# Mutating a minibinder against a MoaD/ThiS family protein

The target is a MoaD/ThiS family protein from an Anaerolineae bacterium, possibly a single domain of it.

Target sequence: MNPFHPFPQSVDSALLQVGVRMANAMHVRVRIFATLLRHVPDLRPGTFLDMDLPQGATILDLIQRLQLPVEEVKVAFVNGRSRPFDWPLQEGDEVGLFPAIAGG

Starting 82-residue minibinder: DKKYSNYFLSRPKIDEEDAKNIVKKLGFNDKNKPKALEIASEILGFPEGMTILKISYHEGTLWVIYRKDGKLYFDVVDILDQ

This is the structural model for those sequences.
């Protein structure tokens, strides 16, 4: 229910700034296709998931955060381009995750 | 009325390396080709200059790679229950 990128954990008031204000969360949108949807039963097909990730997170980190079986994700797109799973994500990225067409 | 609502349209268009990677990894086949072509006709319209390079339909999802006006595209459509 947080349309903007609030920090996912409680934001403590730091009476004194302690070095890094914390790793900035970055906000991405994810579409999950075909048989991968079976792993996200509460997601209605055709909707984006809004995800907050730690700075520096990769496509692989996103897949793991979604609790998808990594071996079932065959292709990932970021902003309309196919990318390897070690690709670092950026604020505002749109990600598509695709399985094999016929998984058997 | 029936709708196709959970789909991905490549924007911007894909390049040749993207297309090769997709073909290598997704496993396109001809098992349901007539149904795939029917759905693609409704969504894409088969405009002049369009060549379908790969198309598959499997368990409610259409997958298509095509060339139009010299550019490559990858579209994926999950067909909602209707």
């Amino acid at each position: 229910m947080n349309p903007f990128h609030p920090f996912p954990q409680s934001v403590d008031s730091a009476l004194l700034q302690v070095g890094v204000r914390m790793a900035n969360a970055m906000h991405v949108r994810v579409r999950i296709f075909a048989t991968l949807l079976r792993h996200v039963p509460d997601l209605r097909p055709g909707t984006f998931l809004d995800m907050d990730l730690p700075q520096g997170a990769t496509i692989l980190d996103l897949i793991q955060r979604l609790q998808l079986p990594v071996e079932e994700v065959k292709v990932a797109f970021v902003n309309g381009r196919s990318r390897p799973f070690d690709w670092p994500l950026q604020e505002g990225d749109e990600v598509g995750l695709f399985p094999a067409i016929a998984g058997g | 009325d029936k709708k196709y609502s959970n789909y991905f349209l490549s924007r911007p268009k894909i390049d040749e390396e993207d297309a090769k990677n997709i073909v290598k990894k997704l496993g396109f086949n001809d098992k349901n080709k007539p149904k795939a072509l029917e759905i693609a006709s409704e969504i894409l319209g088969f405009p002049e200059g369009m060549t379908i390079l790969k198309i598959s339909y499997h368990e409610g999802t259409l997958w298509v790679i095509y060339r139009k006006d010299g550019k490559l595209y990858f579209d994926v459509v999950d067909i909602l229950d209707q």

The target's site includes aromatic strand residues F33, F77 and F98, a loop from P99 to A102, another from G80 to S82, and helical R38. All structures here, and all gains, losses and neutral effects, are computed estimates rather than measurements. Each step mutates the incumbent, the best-ranked binder up to that point.

## The edges of the interface

Step 1. Binder K13, in a loop, has no lasting target contact. What does the charge reversal K13->E do?

Prediction: Affinity is essentially unchanged, and the incumbent stays. The glutamate only grazes target G80, so its charge probably matters little.

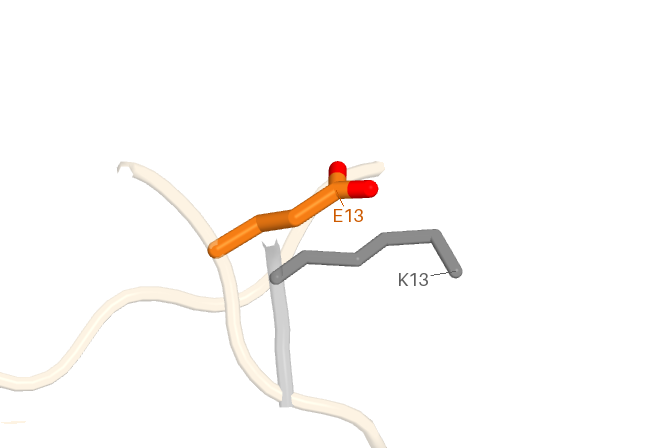
K13->E, with the old side chain gray and the new orange; target residues, blue in other close-ups, are too distant to appear. Dashes in these pictures mark polar contacts in a single prediction; the text goes by what most predictions agree on, which may be fewer bonds.

Step 2. Binder F8, on the first strand, rests against target F33. What follows from F8->S?

Prediction: The mutation is expected to reduce affinity. Serine hydrogen-bonds to target R31, which in this design apparently cannot make up for leaving target F33 less covered.

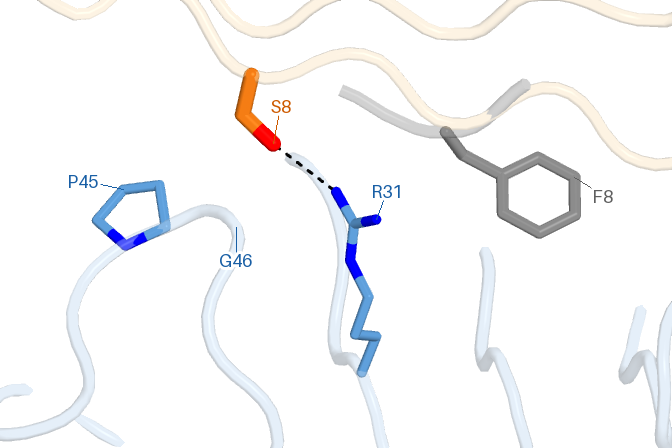
F8->S near target R31, P45 and G46, with the old binder overlaid on the new pose.

Step 3. Binder D18, on the first helix, forms a salt bridge with target R81 and hydrogen-bonds to the backbone of target S82. How does D18->K fare?

Prediction: It scores far below the incumbent, with no reliable binding arrangement. Lysine probably turns attraction to the arginine into repulsion.

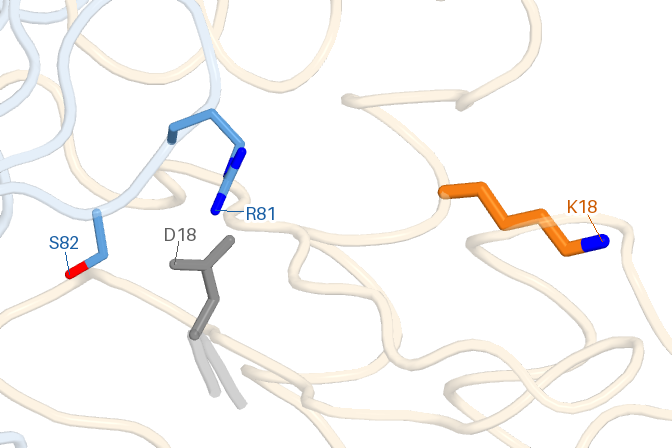
D18->K overlaid on the earlier pose, beside target R81 and S82.

## The binder's sheet and loops

Step 4. Binder N29 brushes target A102, while W63, on the third strand, contacts target A34, F98, P99 and I101. What about N29->F/W63->E?

Prediction: Computed affinity decreases sharply, and the binder's placement becomes uncertain. Putting a charge among nonpolar residues in place of tryptophan is the likelier cause, though neither mutation is tried alone.

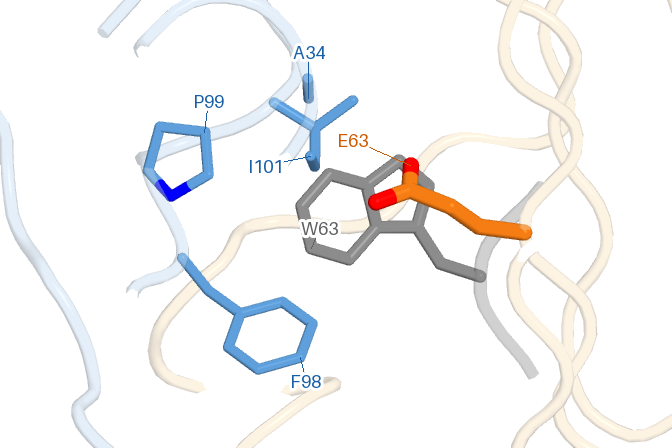
W63->E with target A34, F98, P99 and I101.

Step 5. Binder N6 just reaches target P45, and F74, on the fourth strand, meets target F77 and F98. Where does N6->M/F74->Q land?

Prediction: Far below the incumbent, without a dependable pose. Polar glutamine plausibly suits those aromatic rings poorly, although the methionine may contribute.

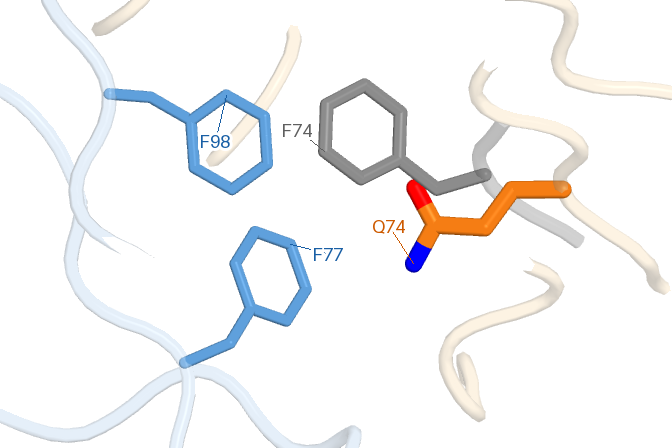
F74->Q beside target F77 and F98.

Step 6. Binder loop residue I14 leans on target F77. What happens with I14->A?

Prediction: The variant scores level with the incumbent, which stays. Alanine loses that contact, and hydrogen bonds to target S82 and packing with target K74 disappear elsewhere. The contacts do not explain why this costs so little.

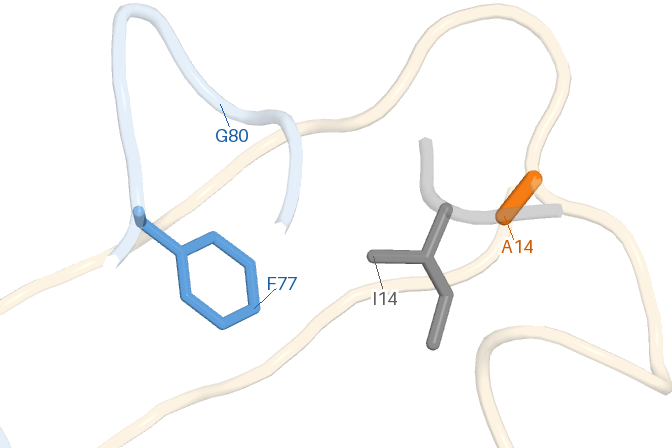
I14->A near target F77 and G80.

Step 7. Binder Y7 has no stable target partner, while V76, on the fourth strand, sits against target F33 and F98. What comes of Y7->G/V76->E?

Prediction: The pair is expected to reduce affinity greatly, and no convincing complex emerges. Burying a carboxylate against aromatic rings is probably costly, and glycine may also weaken the first strand.

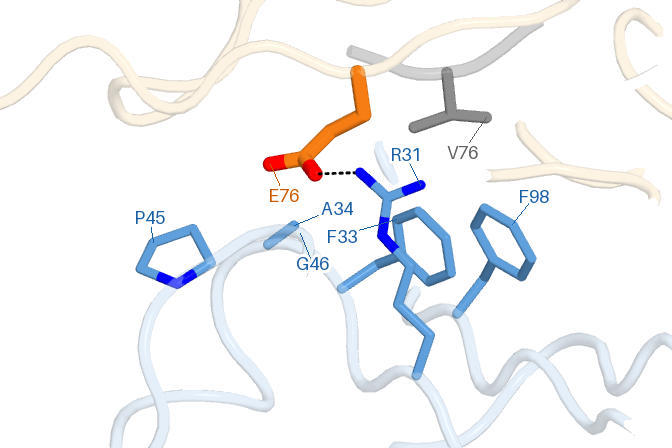
V76->E amid target residues including F33, A34 and F98.

## Around the first helix and across the site

Step 8. Binder S10, on the first strand, lacks a regular target contact, while D18 engages target R81 and S82. How does S10->F/D18->E compare?

Prediction: Modelled affinity increases, and both mutations enter the incumbent. The new ring contacts target F33, F77 and F98, while glutamate preserves the salt bridge and backbone hydrogen bond. Binder N21 loses its bond to target S82, and binder F74 leaves target F98. Covering the aromatic patch probably outweighs these losses, but the two mutations' contributions cannot be separated.

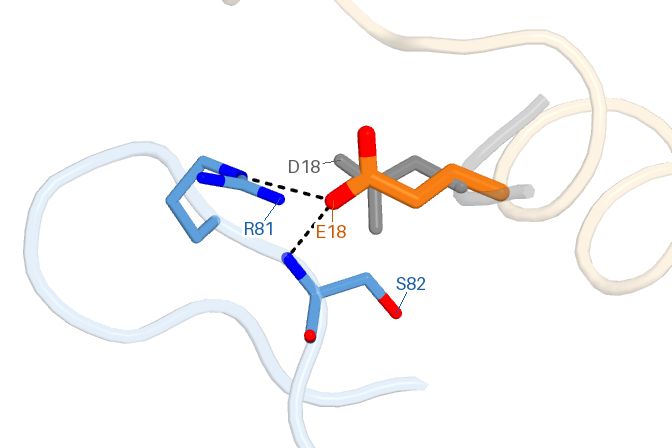
D18->E beside target R81 and S82.

Step 9. Binder I14 touches target F77, and binder loop residue E59 forms a salt bridge with target R38. What is the effect of I14->K/E59->R?

Prediction: It scores far below the incumbent. The pose shifts, lysine finds no steady partner, and binder F10 loses target F33 and F98. The new arginine lies near target R38, suggesting that repulsion is partly responsible.

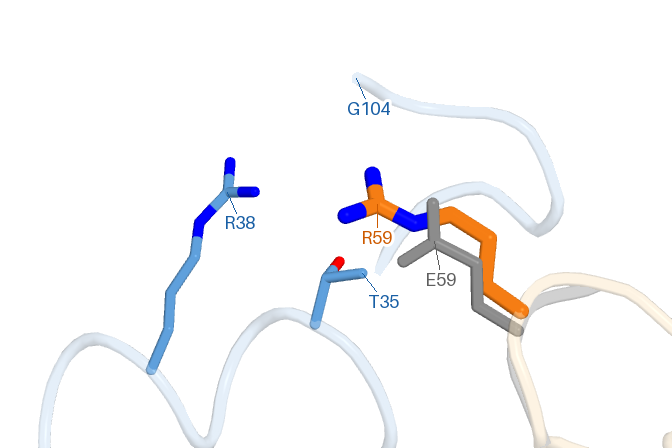
E59->R with target T35, R38 and G104.

Step 10. Binder N21 now only skims target S82, and T61, on the third strand, contacts target A34. What does N21->D/T61->I bring?

Prediction: Computed affinity decreases. Both positions keep their partners, but binder W63 loses target P99, and binder D78 loses its hydrogen bond to target A34. The bulkier isoleucine may displace its neighbours, though the aspartate could also matter.

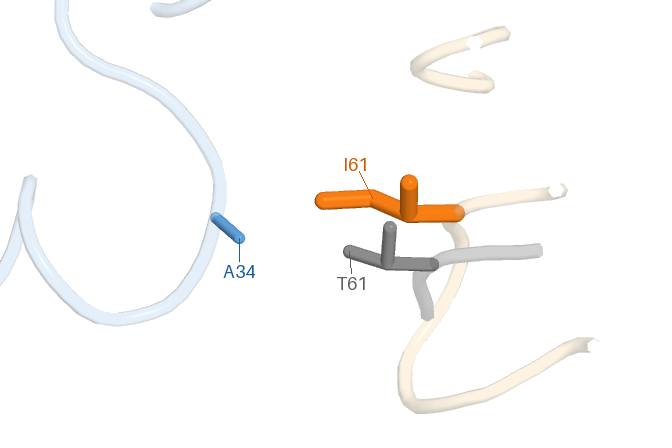
T61->I next to target A34.

Step 11. Binder F28, in a loop, lies against target I101. What if the mutation is F28->A?

Prediction: This mutation alone is expected to reduce affinity steeply. Alanine scarcely reaches target A102 and G103, and binder S56 also loses target I101, while packing thins at target F77 and S82. The ring seems to help seat the target's loop.

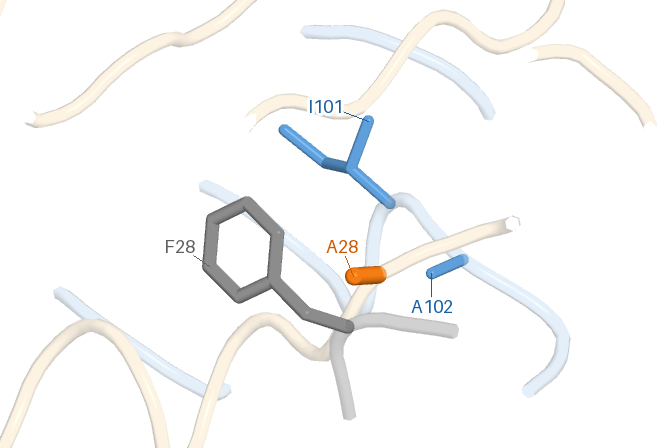
F28->A near target I101 and A102.

Step 12. Binder I22 reaches target F77 from the first helix, and binder E59 pairs with target R38. How does I22->A/E59->K turn out?

Prediction: The variant falls far below the incumbent. Alanine loses the aromatic contact, and lysine merely brushes target T35. Either loss could matter, although both charge reversals at binder position 59 accompany large drops.

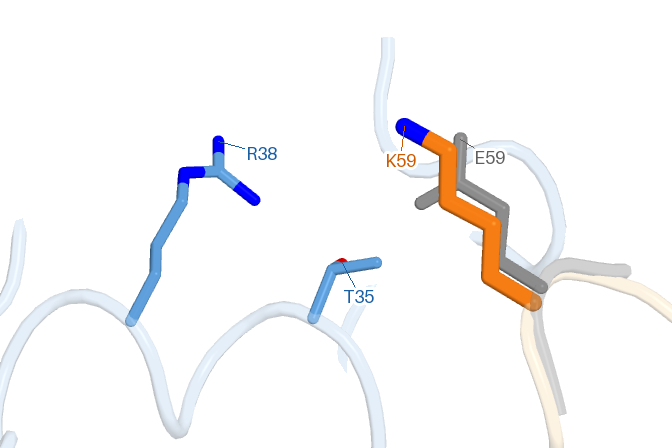
E59->K with target T35 and R38.

Step 13. Binder helix residue L26 contacts target V75 and I101, bonding backbone to backbone with the latter. Binder D78 hydrogen-bonds to the backbone of target A34. What about L26->F/D78->L?

Prediction: Modelled affinity decreases greatly. Phenylalanine adds contacts with target F98 and P99, and leucine meets target P45 but forfeits aspartate's hydrogen bond. Binder D15 and E18 also lose their salt bridges to target R81. The extra packing apparently cannot repay these polar losses.

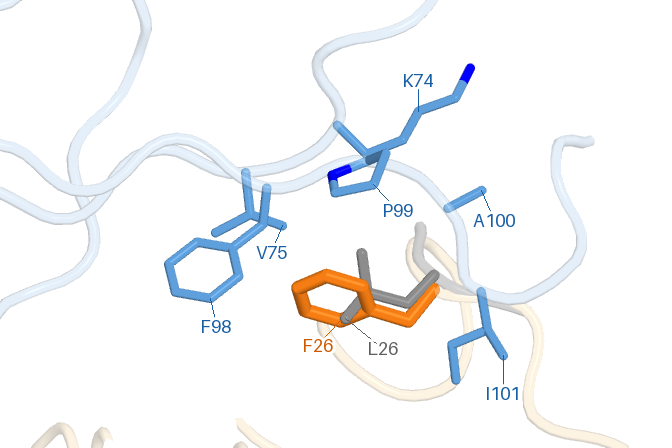
L26->F among target residues including V75, F98, P99 and I101.

Step 14. Binder K13 now grazes target G80, and binder F28 covers target I101. Where does K13->Y/F28->L rank?

Prediction: Far below the incumbent. Tyrosine gains a backbone hydrogen bond with target G80 and contact with target R81, and leucine still reaches target I101, but packing slips at target S82 and P99. Given step 11, the missing ring at binder position 28 is a reasonable suspect.

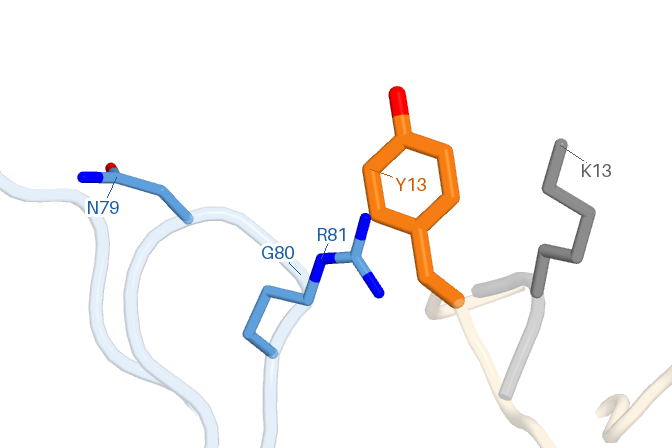
K13->Y beside target N79, G80 and R81.

## The strands facing target F33, and the flanking loops

Step 15. Binder D78, on the fourth strand, bonds to the backbone of target A34. What does one more methylene, D78->E, do?

Prediction: It is expected to enhance affinity and is carried forward. Glutamate keeps the hydrogen bond and adds contact with target F33 and P45. Its extra length probably lets it do both jobs.

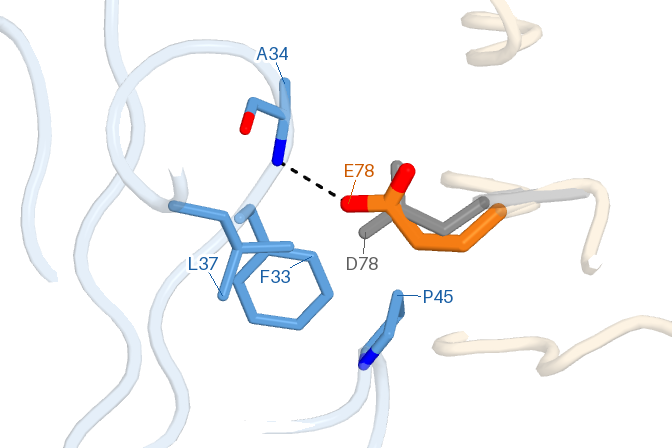
D78->E with target F33, A34, L37 and P45.

Step 16. Binder F8 now contacts target R31, F33 and G46. What results from F8->T?

Prediction: Affinity is about the same, so the incumbent keeps F8. Threonine sits against target P45 and G46, while binder E78 loses target F33. Unlike in step 2, binder F10 is available to cover target F33, which may explain the tolerance, as may threonine's methyl group.

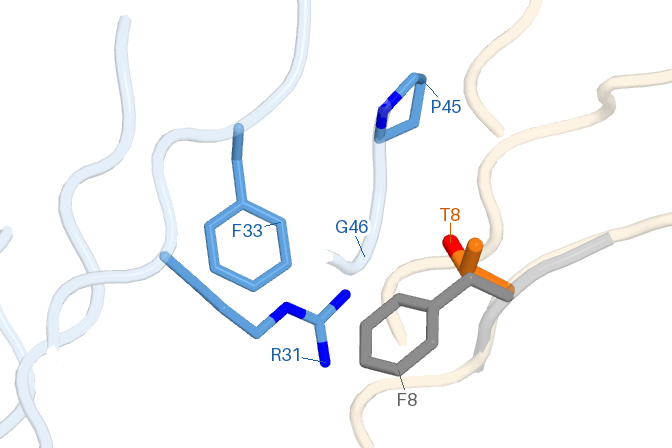
F8->T near target R31, F33, P45 and G46.

Step 17. Binder E18 engages target R81 and S82, and binder E78 meets target F33, A34 and P45. How does E18->R/E78->L fare?

Prediction: Computed affinity decreases sharply. Arginine still bonds to target S82 but approaches the positive charges of target R81 and R83, and binder D15 loses its salt bridge. Leucine keeps the packing without the hydrogen bond. Repulsion, echoing step 3, probably compounds that loss.

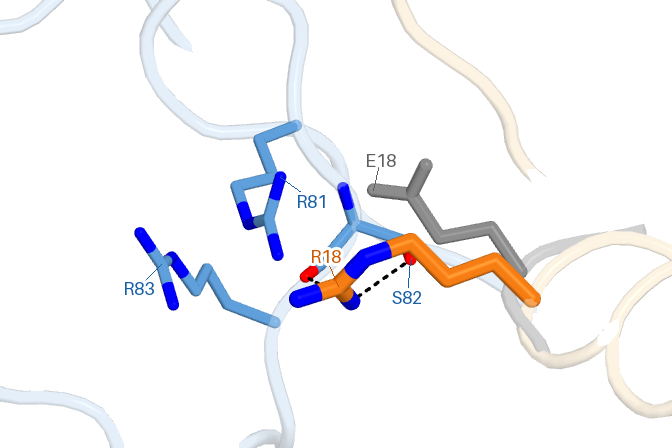
E18->R beside target R81, S82 and R83.

Step 18. Binder G27 lightly touches target I101, while binder E78 bonds to target A34 beside target F33 and P45. What does G27->H/E78->H do?

Prediction: It scores below the incumbent. Binder H27 skims target A100, and binder H78 retains both packing and hydrogen bond, so the contacts offer no clear explanation.

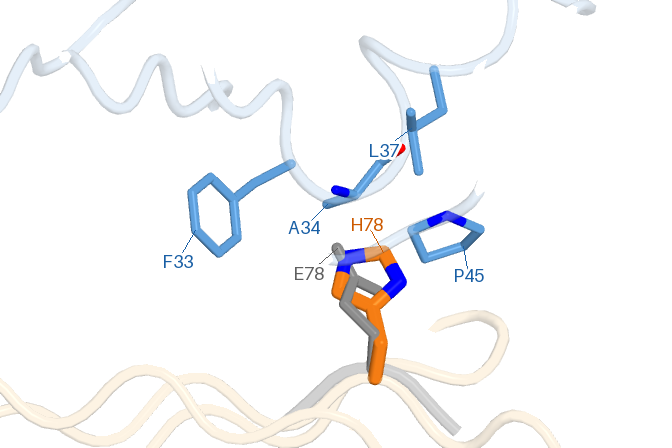
E78->H with target F33, A34, L37 and P45.

## The whole interface

The best design carries S10->F/D18->E/D78->E and scores far above the start, with a confidently predicted interface.

Final sequence: DKKYSNYFLFRPKIDEEEAKNIVKKLGFNDKNKPKALEIASEILGFPEGMTILKISYHEGTLWVIYRKDGKLYFDVVEILDQ

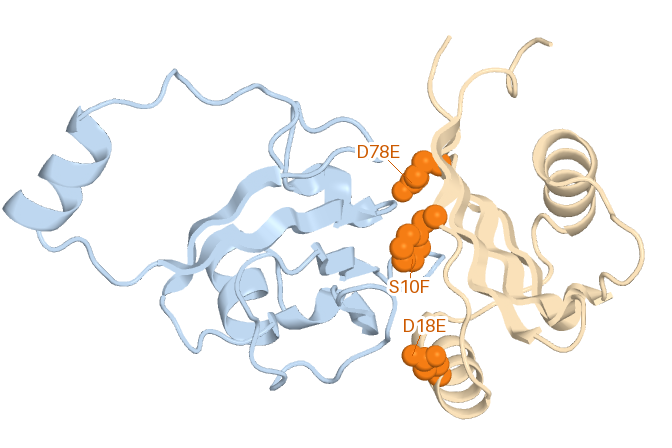
The final complex, with the target pale blue, the binder pale orange and side chains changed from the start as orange spheres.

What does this target want? The predictions favor a nonpolar centre: binder F10, I22, W63, F74 and V76 over target F33, F77 and F98, with binder L26 and the ring of F28 against target I101. Around it, they favor acidic binder residues: D15 and E18 facing target R81, E59 facing target R38, and E78 reaching the backbone of target A34. Several of these preferences rest on paired mutations or modelled contacts alone. Binder positions 13 and 14 tolerate some change, as does position 8 in the improved design.

The predictions argue against charged or polar side chains in the aromatic centre, a smaller residue at binder position 28, positive charges beside the target's arginines, and extra packing bought at the cost of salt bridges and hydrogen bonds.